The binder, an antibody Fv, covered a patch of β-strands and adjoining loops on the S1 motif domain of polyribonucleotide nucleotidyltransferase from Desulforamulus reducens. This surface mixed exposed hydrophobic side chains with acidic and basic ones.

Target sequence: GKLYNGKVTRVTDFGCFVEVIPGVMGLPGKEGLVHISQLAFQRVEKTEDIVKEGEVIAVKAIGYDQQGRLKLSKK

Starting design: VH: QVQLVQSGAEVKKPGSSVKVSCKASGYTFTKYLIHWVRQAPGQGLEWIGVILPKDMLTAYNQKFKGRATITADKSTSTAYMELSSLRSEDTAVYYCARTEGGGSISSRILDVWGQGTLVTVSS VL: QIQLTQSPSSLSASVGDRVTITCSASSSVKRLYWYQQKPGKAPKAWIYKAKNLESGVPSRFSGSGSGTDYTLTISSLQPEDFATYYCQQYYGVRSTFGGGTKVEIK

Nothing here was measured: the structures were computed, and each mutation's effect was deduced from the predicted interface. The prefixes H: and L: mark the heavy and light chains, each numbered sequentially, and target residues have no prefix. Each candidate was made from, and compared with, the best design so far, called the template.

At the start, CDR-H2 lay against F14, F17 and L33 and reached R10 and R69, while CDR-L3 touched D13, F14 and E45.

## Candidate 1

H:D55→S + L:R94→Q was predicted to destabilize the complex. In the template, H:D55 formed a salt bridge with R10, rested on F17 and made a backbone hydrogen bond to R69, whereas L:R94 had no lasting contact. The candidate could not be placed reliably on the target. Losing the negative charge beside R10 was a plausible cause, but the mutations were not tested separately.

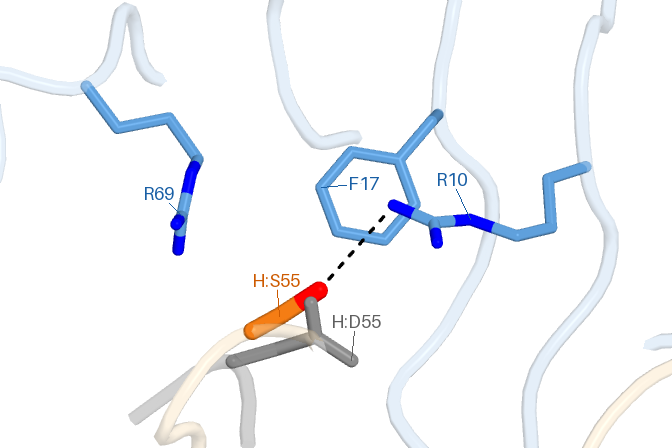
H:D55→S with R10, F17 and R69; close-ups show the old side chain in gray, the new one in orange and target residues in blue. Throughout, dashed lines are the polar contacts of just the one model drawn; the text follows the consensus of the predictions, so the two can differ.

## Candidate 2

Predicted affinity was higher with H:M56→N, which became the template. The methionine in CDR-H2 had only grazed Q67, while the asparagine made a backbone hydrogen bond to it. Elsewhere, H:K54 settled against R10, L:K30 and L:R31 gained hydrogen bonds to E45, and H:V50 left F14. The benefit may have come from this wider adjustment.

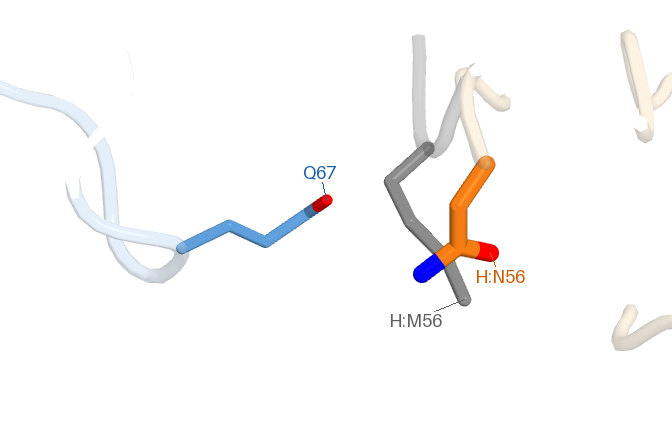
H:M56→N beside Q67.

## Candidate 3

L:K30→S was predicted to boost binding and was carried forward. This CDR-L1 position kept its backbone hydrogen bond to E45 and exchanged the lysine's packing there for further hydrogen bonds to E45 and K46. A small hydroxyl side chain probably suited this loop because it could bond to both residues without bringing a positive charge near K46.

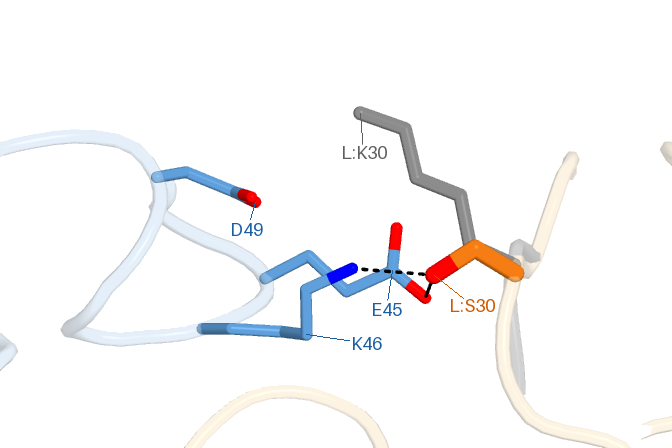
L:K30→S with E45, K46 and D49.

## Candidate 4

With H:T58→I + L:V93→T, predicted binding was stronger, and both mutations entered the template. H:I58 in CDR-H2 only brushed F14, as the threonine had. In CDR-L3, L:T93 kept the valine's contact with F14 but not the one with D13. H:A59 also came to rest on F14. A better fit around that ring was a possible reason, though neither mutation could be credited alone.

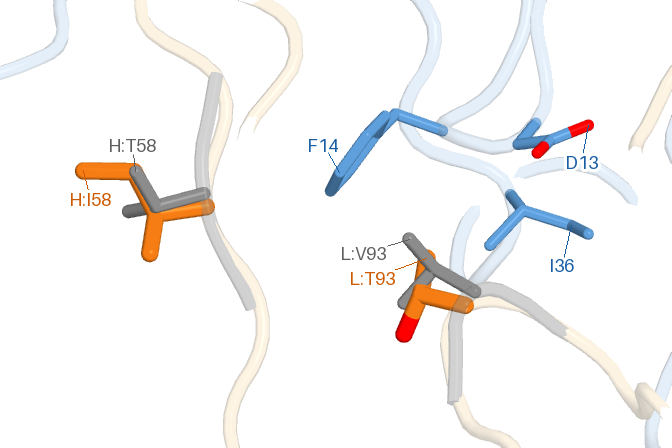
L:V93→T and H:T58→I with D13, F14 and I36.

## Candidate 5

H:D55→Q + H:N56→H gave much lower predicted affinity. The template had H:D55 on R10, F17 and R69, with H:N56 now lying against Q67, but the candidate's placement was too uncertain to assign contacts. Glutamine cannot supply aspartate's charge, which may explain the drop, although the histidine could have contributed.

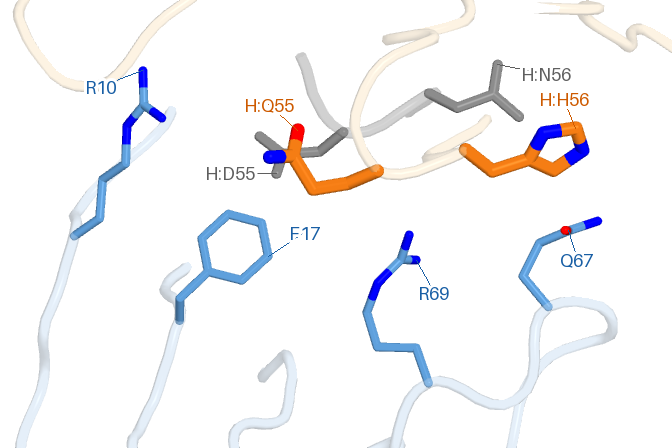
H:D55→Q and H:N56→H with R10, F17, Q67 and R69.

## Candidate 6

L:G92→Y was predicted to diminish binding sharply. The CDR-L3 glycine had made a backbone-to-backbone hydrogen bond with E45. Tyrosine instead lay against I36, R43 and V44 and bonded to the V44 backbone. L:Y90 gained contact with D13, but L:S30 lost K46 and L:Y91 lost V44. The bulky ring apparently disturbed the light chain's close fit, and the new contacts did not compensate.

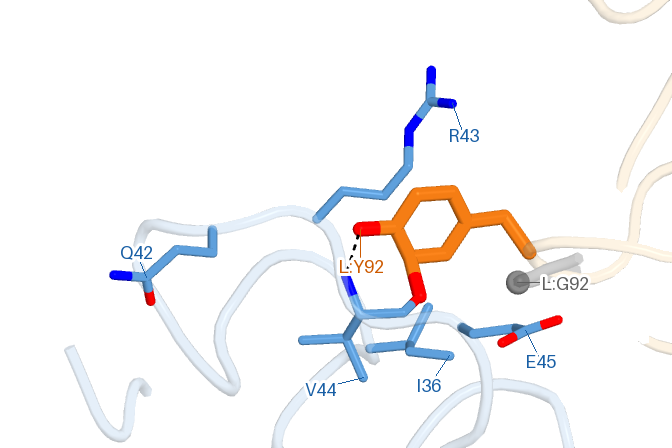
L:G92→Y with I36, Q42, R43, V44 and E45.

## Candidate 7

Predicted binding was essentially unchanged by H:S107→R, so the template stayed. Neither serine nor arginine made a persistent contact from this CDR-H3 position, which presumably left the added charge with no partner on the target.

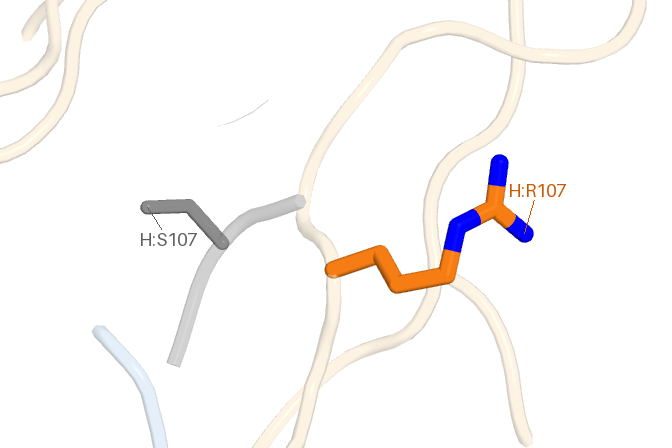
H:S107→R, with the old binder laid onto the new pose and no target residue near enough to draw.

## Candidate 8

H:L52→Y left predicted affinity about level and was not kept. Tyrosine covered T12 and F14 as leucine had, suggesting that either could provide the nonpolar surface at this CDR-H2 position. The contacts of H:K54 with R10, H:L57 with L33 and H:A59 with F14 loosened at no evident net cost.

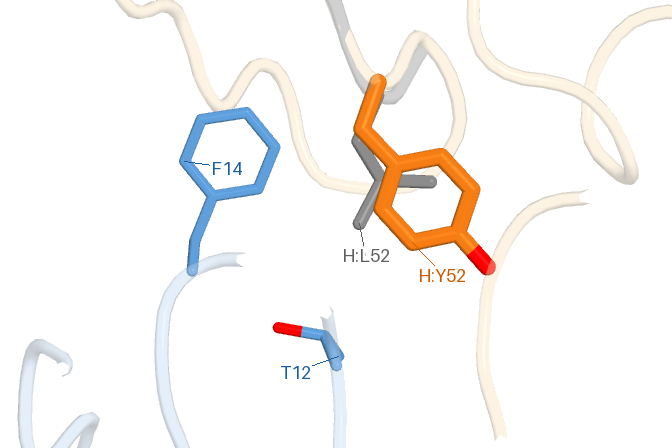
H:L52→Y beside T12 and F14.

## Candidate 9

Predicted binding was reduced by H:S106→K + L:Y91→Q. The CDR-H3 position had no stable contact before or after. In CDR-L3, L:Y91 had spanned R43, V44 and E45, whereas glutamine reached only R43, and the bond from L:S30 to K46 disappeared. The contacts pointed to the missing ring, though this pair did not isolate it.

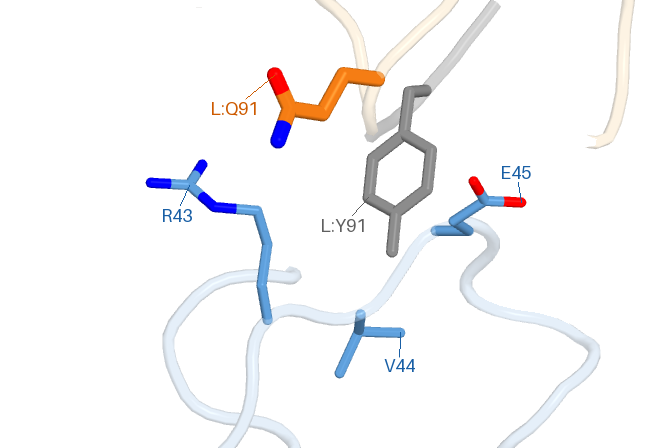
L:Y91→Q with R43, V44 and E45.

## Candidate 10

L:Y91→R was predicted to destabilize the complex severely. Arginine gave up the tyrosine's contacts with V44 and E45 and lay against R43, placing two positive charges together. L:S30 also lost K46, and H:A59 lost F14. Repulsion on top of reduced packing probably accounted for the size of the drop.

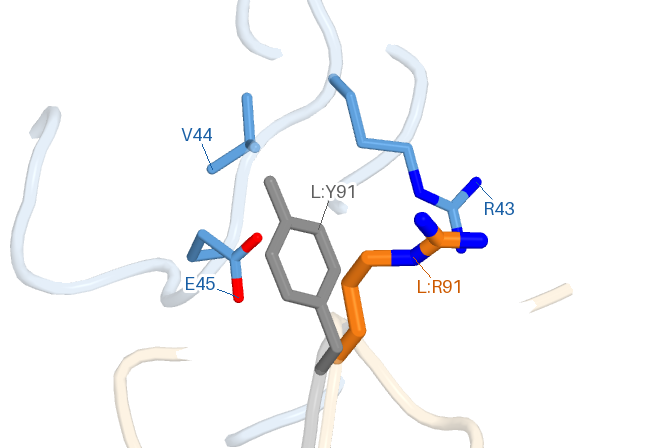
L:Y91→R with R43, V44 and E45.

## Candidate 11

With H:L57→V, predicted binding was weaker. Leucine had extended from CDR-H2 across the hydrophobic cluster of F14, F17 and L33, while valine touched only F14. H:V50 regained contact with F14, but that did not make up the difference. Both side chains are nonpolar, so reach and shape seemed to matter here.

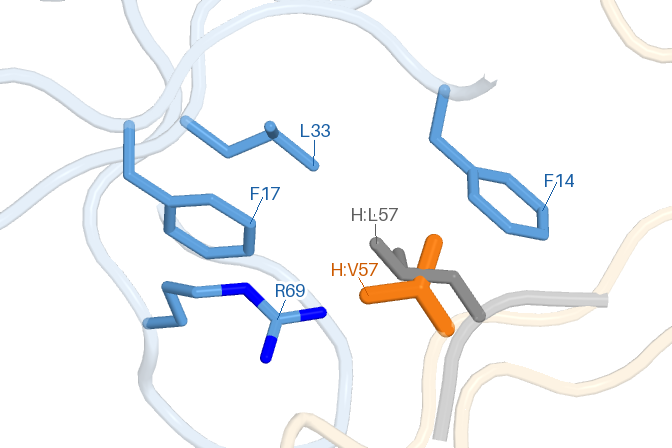
H:L57→V with F14, F17, L33 and R69.

## Candidate 12

L:Y91→E lowered predicted affinity. Glutamate stayed against R43 but lacked the tyrosine's contacts with V44 and E45, and L:S30 again lost its bond to K46. A charge complementary to R43 appeared to be no substitute for a broad ring.

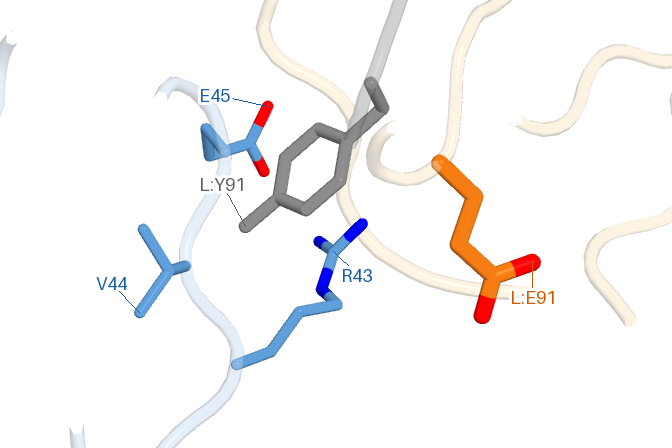
L:Y91→E with R43, V44 and E45.

## Candidate 13

L:Y91→D was predicted to diminish binding. Aspartate touched R43 and formed a salt bridge with it, yet left V44 and E45 uncovered, while L:S30 parted from K46 and H:A59 from F14. Surface salt bridges compete with water, and this one was seemingly worth less than the packing it replaced.

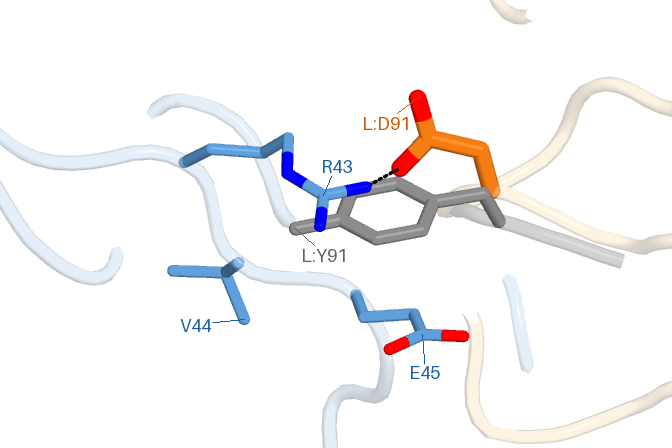
L:Y91→D with R43, V44 and E45.

## Candidate 14

Predicted binding was far weaker with H:K54→L + H:D55→A. Leucine removed the lysine's positive charge from beside R10 but hardly reached that residue. Alanine kept the contact with F17 and lost both the salt bridge to R10 and the backbone bond to R69. H:N56 also slipped off Q67, and L:Y91 off V44. Losing the aspartate probably outweighed any relief from repulsion, although the two effects were not separated.

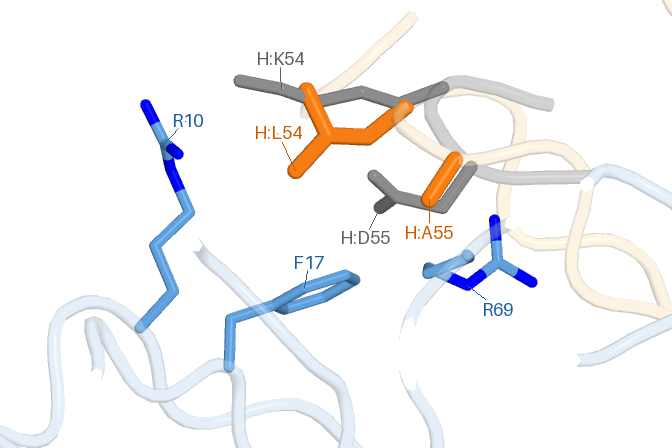
H:D55→A and H:K54→L with R10, F17 and R69.

## Candidate 15

H:D55→W + L:V29→R greatly reduced predicted binding. A large neutral ring replaced the charged partner of R10, and arginine replaced a CDR-L1 valine that had only skimmed E45. No dependable arrangement of the complex emerged, so new contacts could not explain the result. It did agree with the other candidates lacking H:D55.

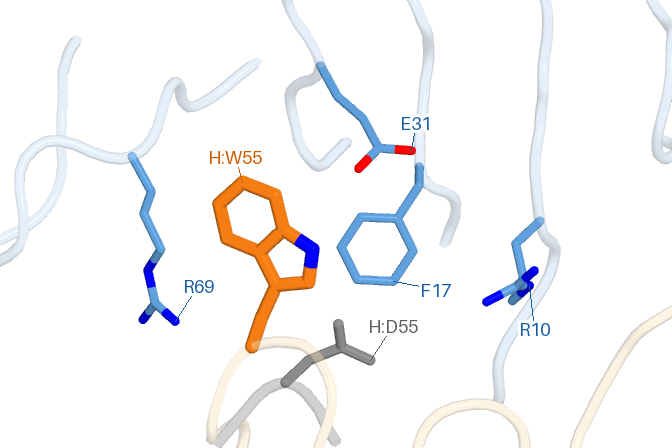
H:D55→W with R10, F17, E31 and R69.

## Candidate 16

For L:G92→K, predicted affinity was much lower. Lysine leaned on I36, and the glycine's backbone bond with E45 vanished, along with bonds from L:S30 to E45 and K46 and the contact of H:A59 with F14. New hydrogen bonds from L:S28 to R43 and L:Y90 to D13 did not offset this. As with tyrosine, a large side chain here seemed to shift the light chain on the target loop.

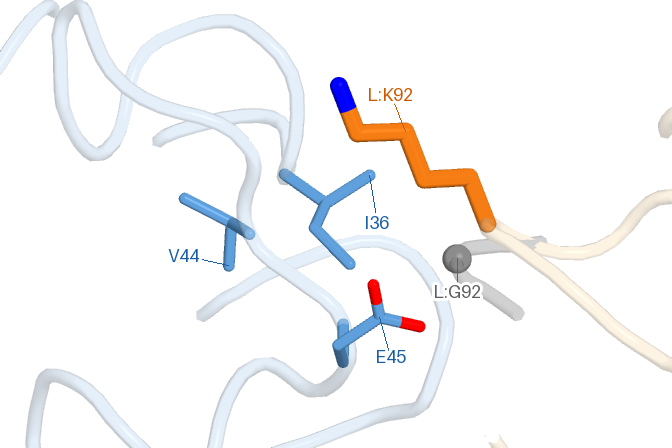
L:G92→K with I36, V44 and E45.

## Candidate 17

H:N56→Y made no appreciable difference to predicted binding and was not adopted. Asparagine had rested against Q67, whereas tyrosine scarcely met it. Close contact with Q67 therefore seemed dispensable in this template.

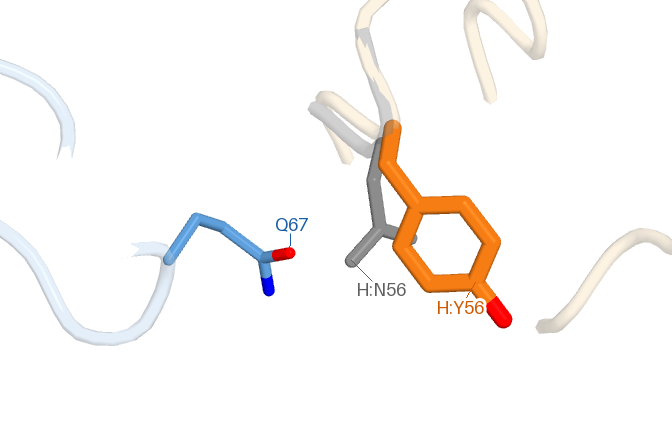
H:N56→Y beside Q67.

## The final design

Candidate 4 was the best overall. It carried H:M56→N + H:T58→I + L:K30→S + L:V93→T, its predicted binding was far stronger than that of the starting design, and its interface was modelled with confidence.

Final sequence: VH: QVQLVQSGAEVKKPGSSVKVSCKASGYTFTKYLIHWVRQAPGQGLEWIGVILPKDNLIAYNQKFKGRATITADKSTSTAYMELSSLRSEDTAVYYCARTEGGGSISSRILDVWGQGTLVTVSS VL: QIQLTQSPSSLSASVGDRVTITCSASSSVSRLYWYQQKPGKAPKAWIYKAKNLESGVPSRFSGSGSGTDYTLTISSLQPEDFATYYCQQYYGTRSTFGGGTKVEIK

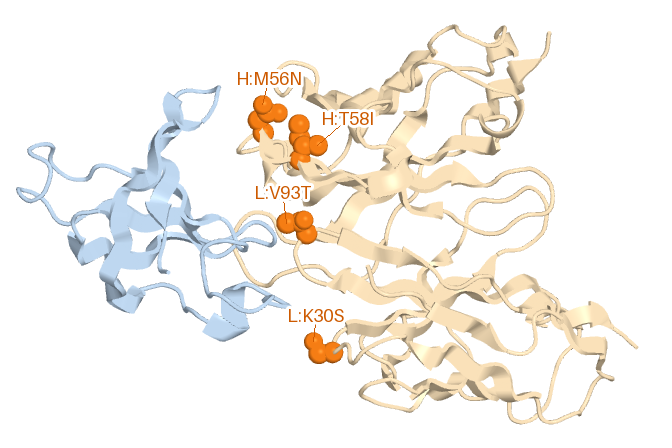
The whole final complex, with the target in pale blue, the binder in pale orange and side chains that differ from the start as orange spheres.

## What this target wants from a binder

On the strands and around F14, the predictions favored hydrophobic packing next to an acidic anchor. Leucine at H:57 spanned F14, F17 and L33 where valine fell short, and either leucine or tyrosine at H:52 covered T12 and F14. H:I58 and L:T93 were favored as a pair near the same ring. Aspartate at H:55 paired with R10, and every candidate without it had weaker predicted binding, although each also carried a second mutation.

Along the loop from R43 to K46, the predictions favored a close approach by the light chain: a small hydrogen-bonding serine at L:30, a broad tyrosine ring at L:91, and glycine at L:92 to let the backbones meet. They argued against large side chains at L:92 and against charged replacements at L:91, especially a positive one beside R43. Asparagine was preferred to methionine at H:56, with tyrosine about equal to asparagine, while arginine at H:107, away from the target, offered no predicted gain.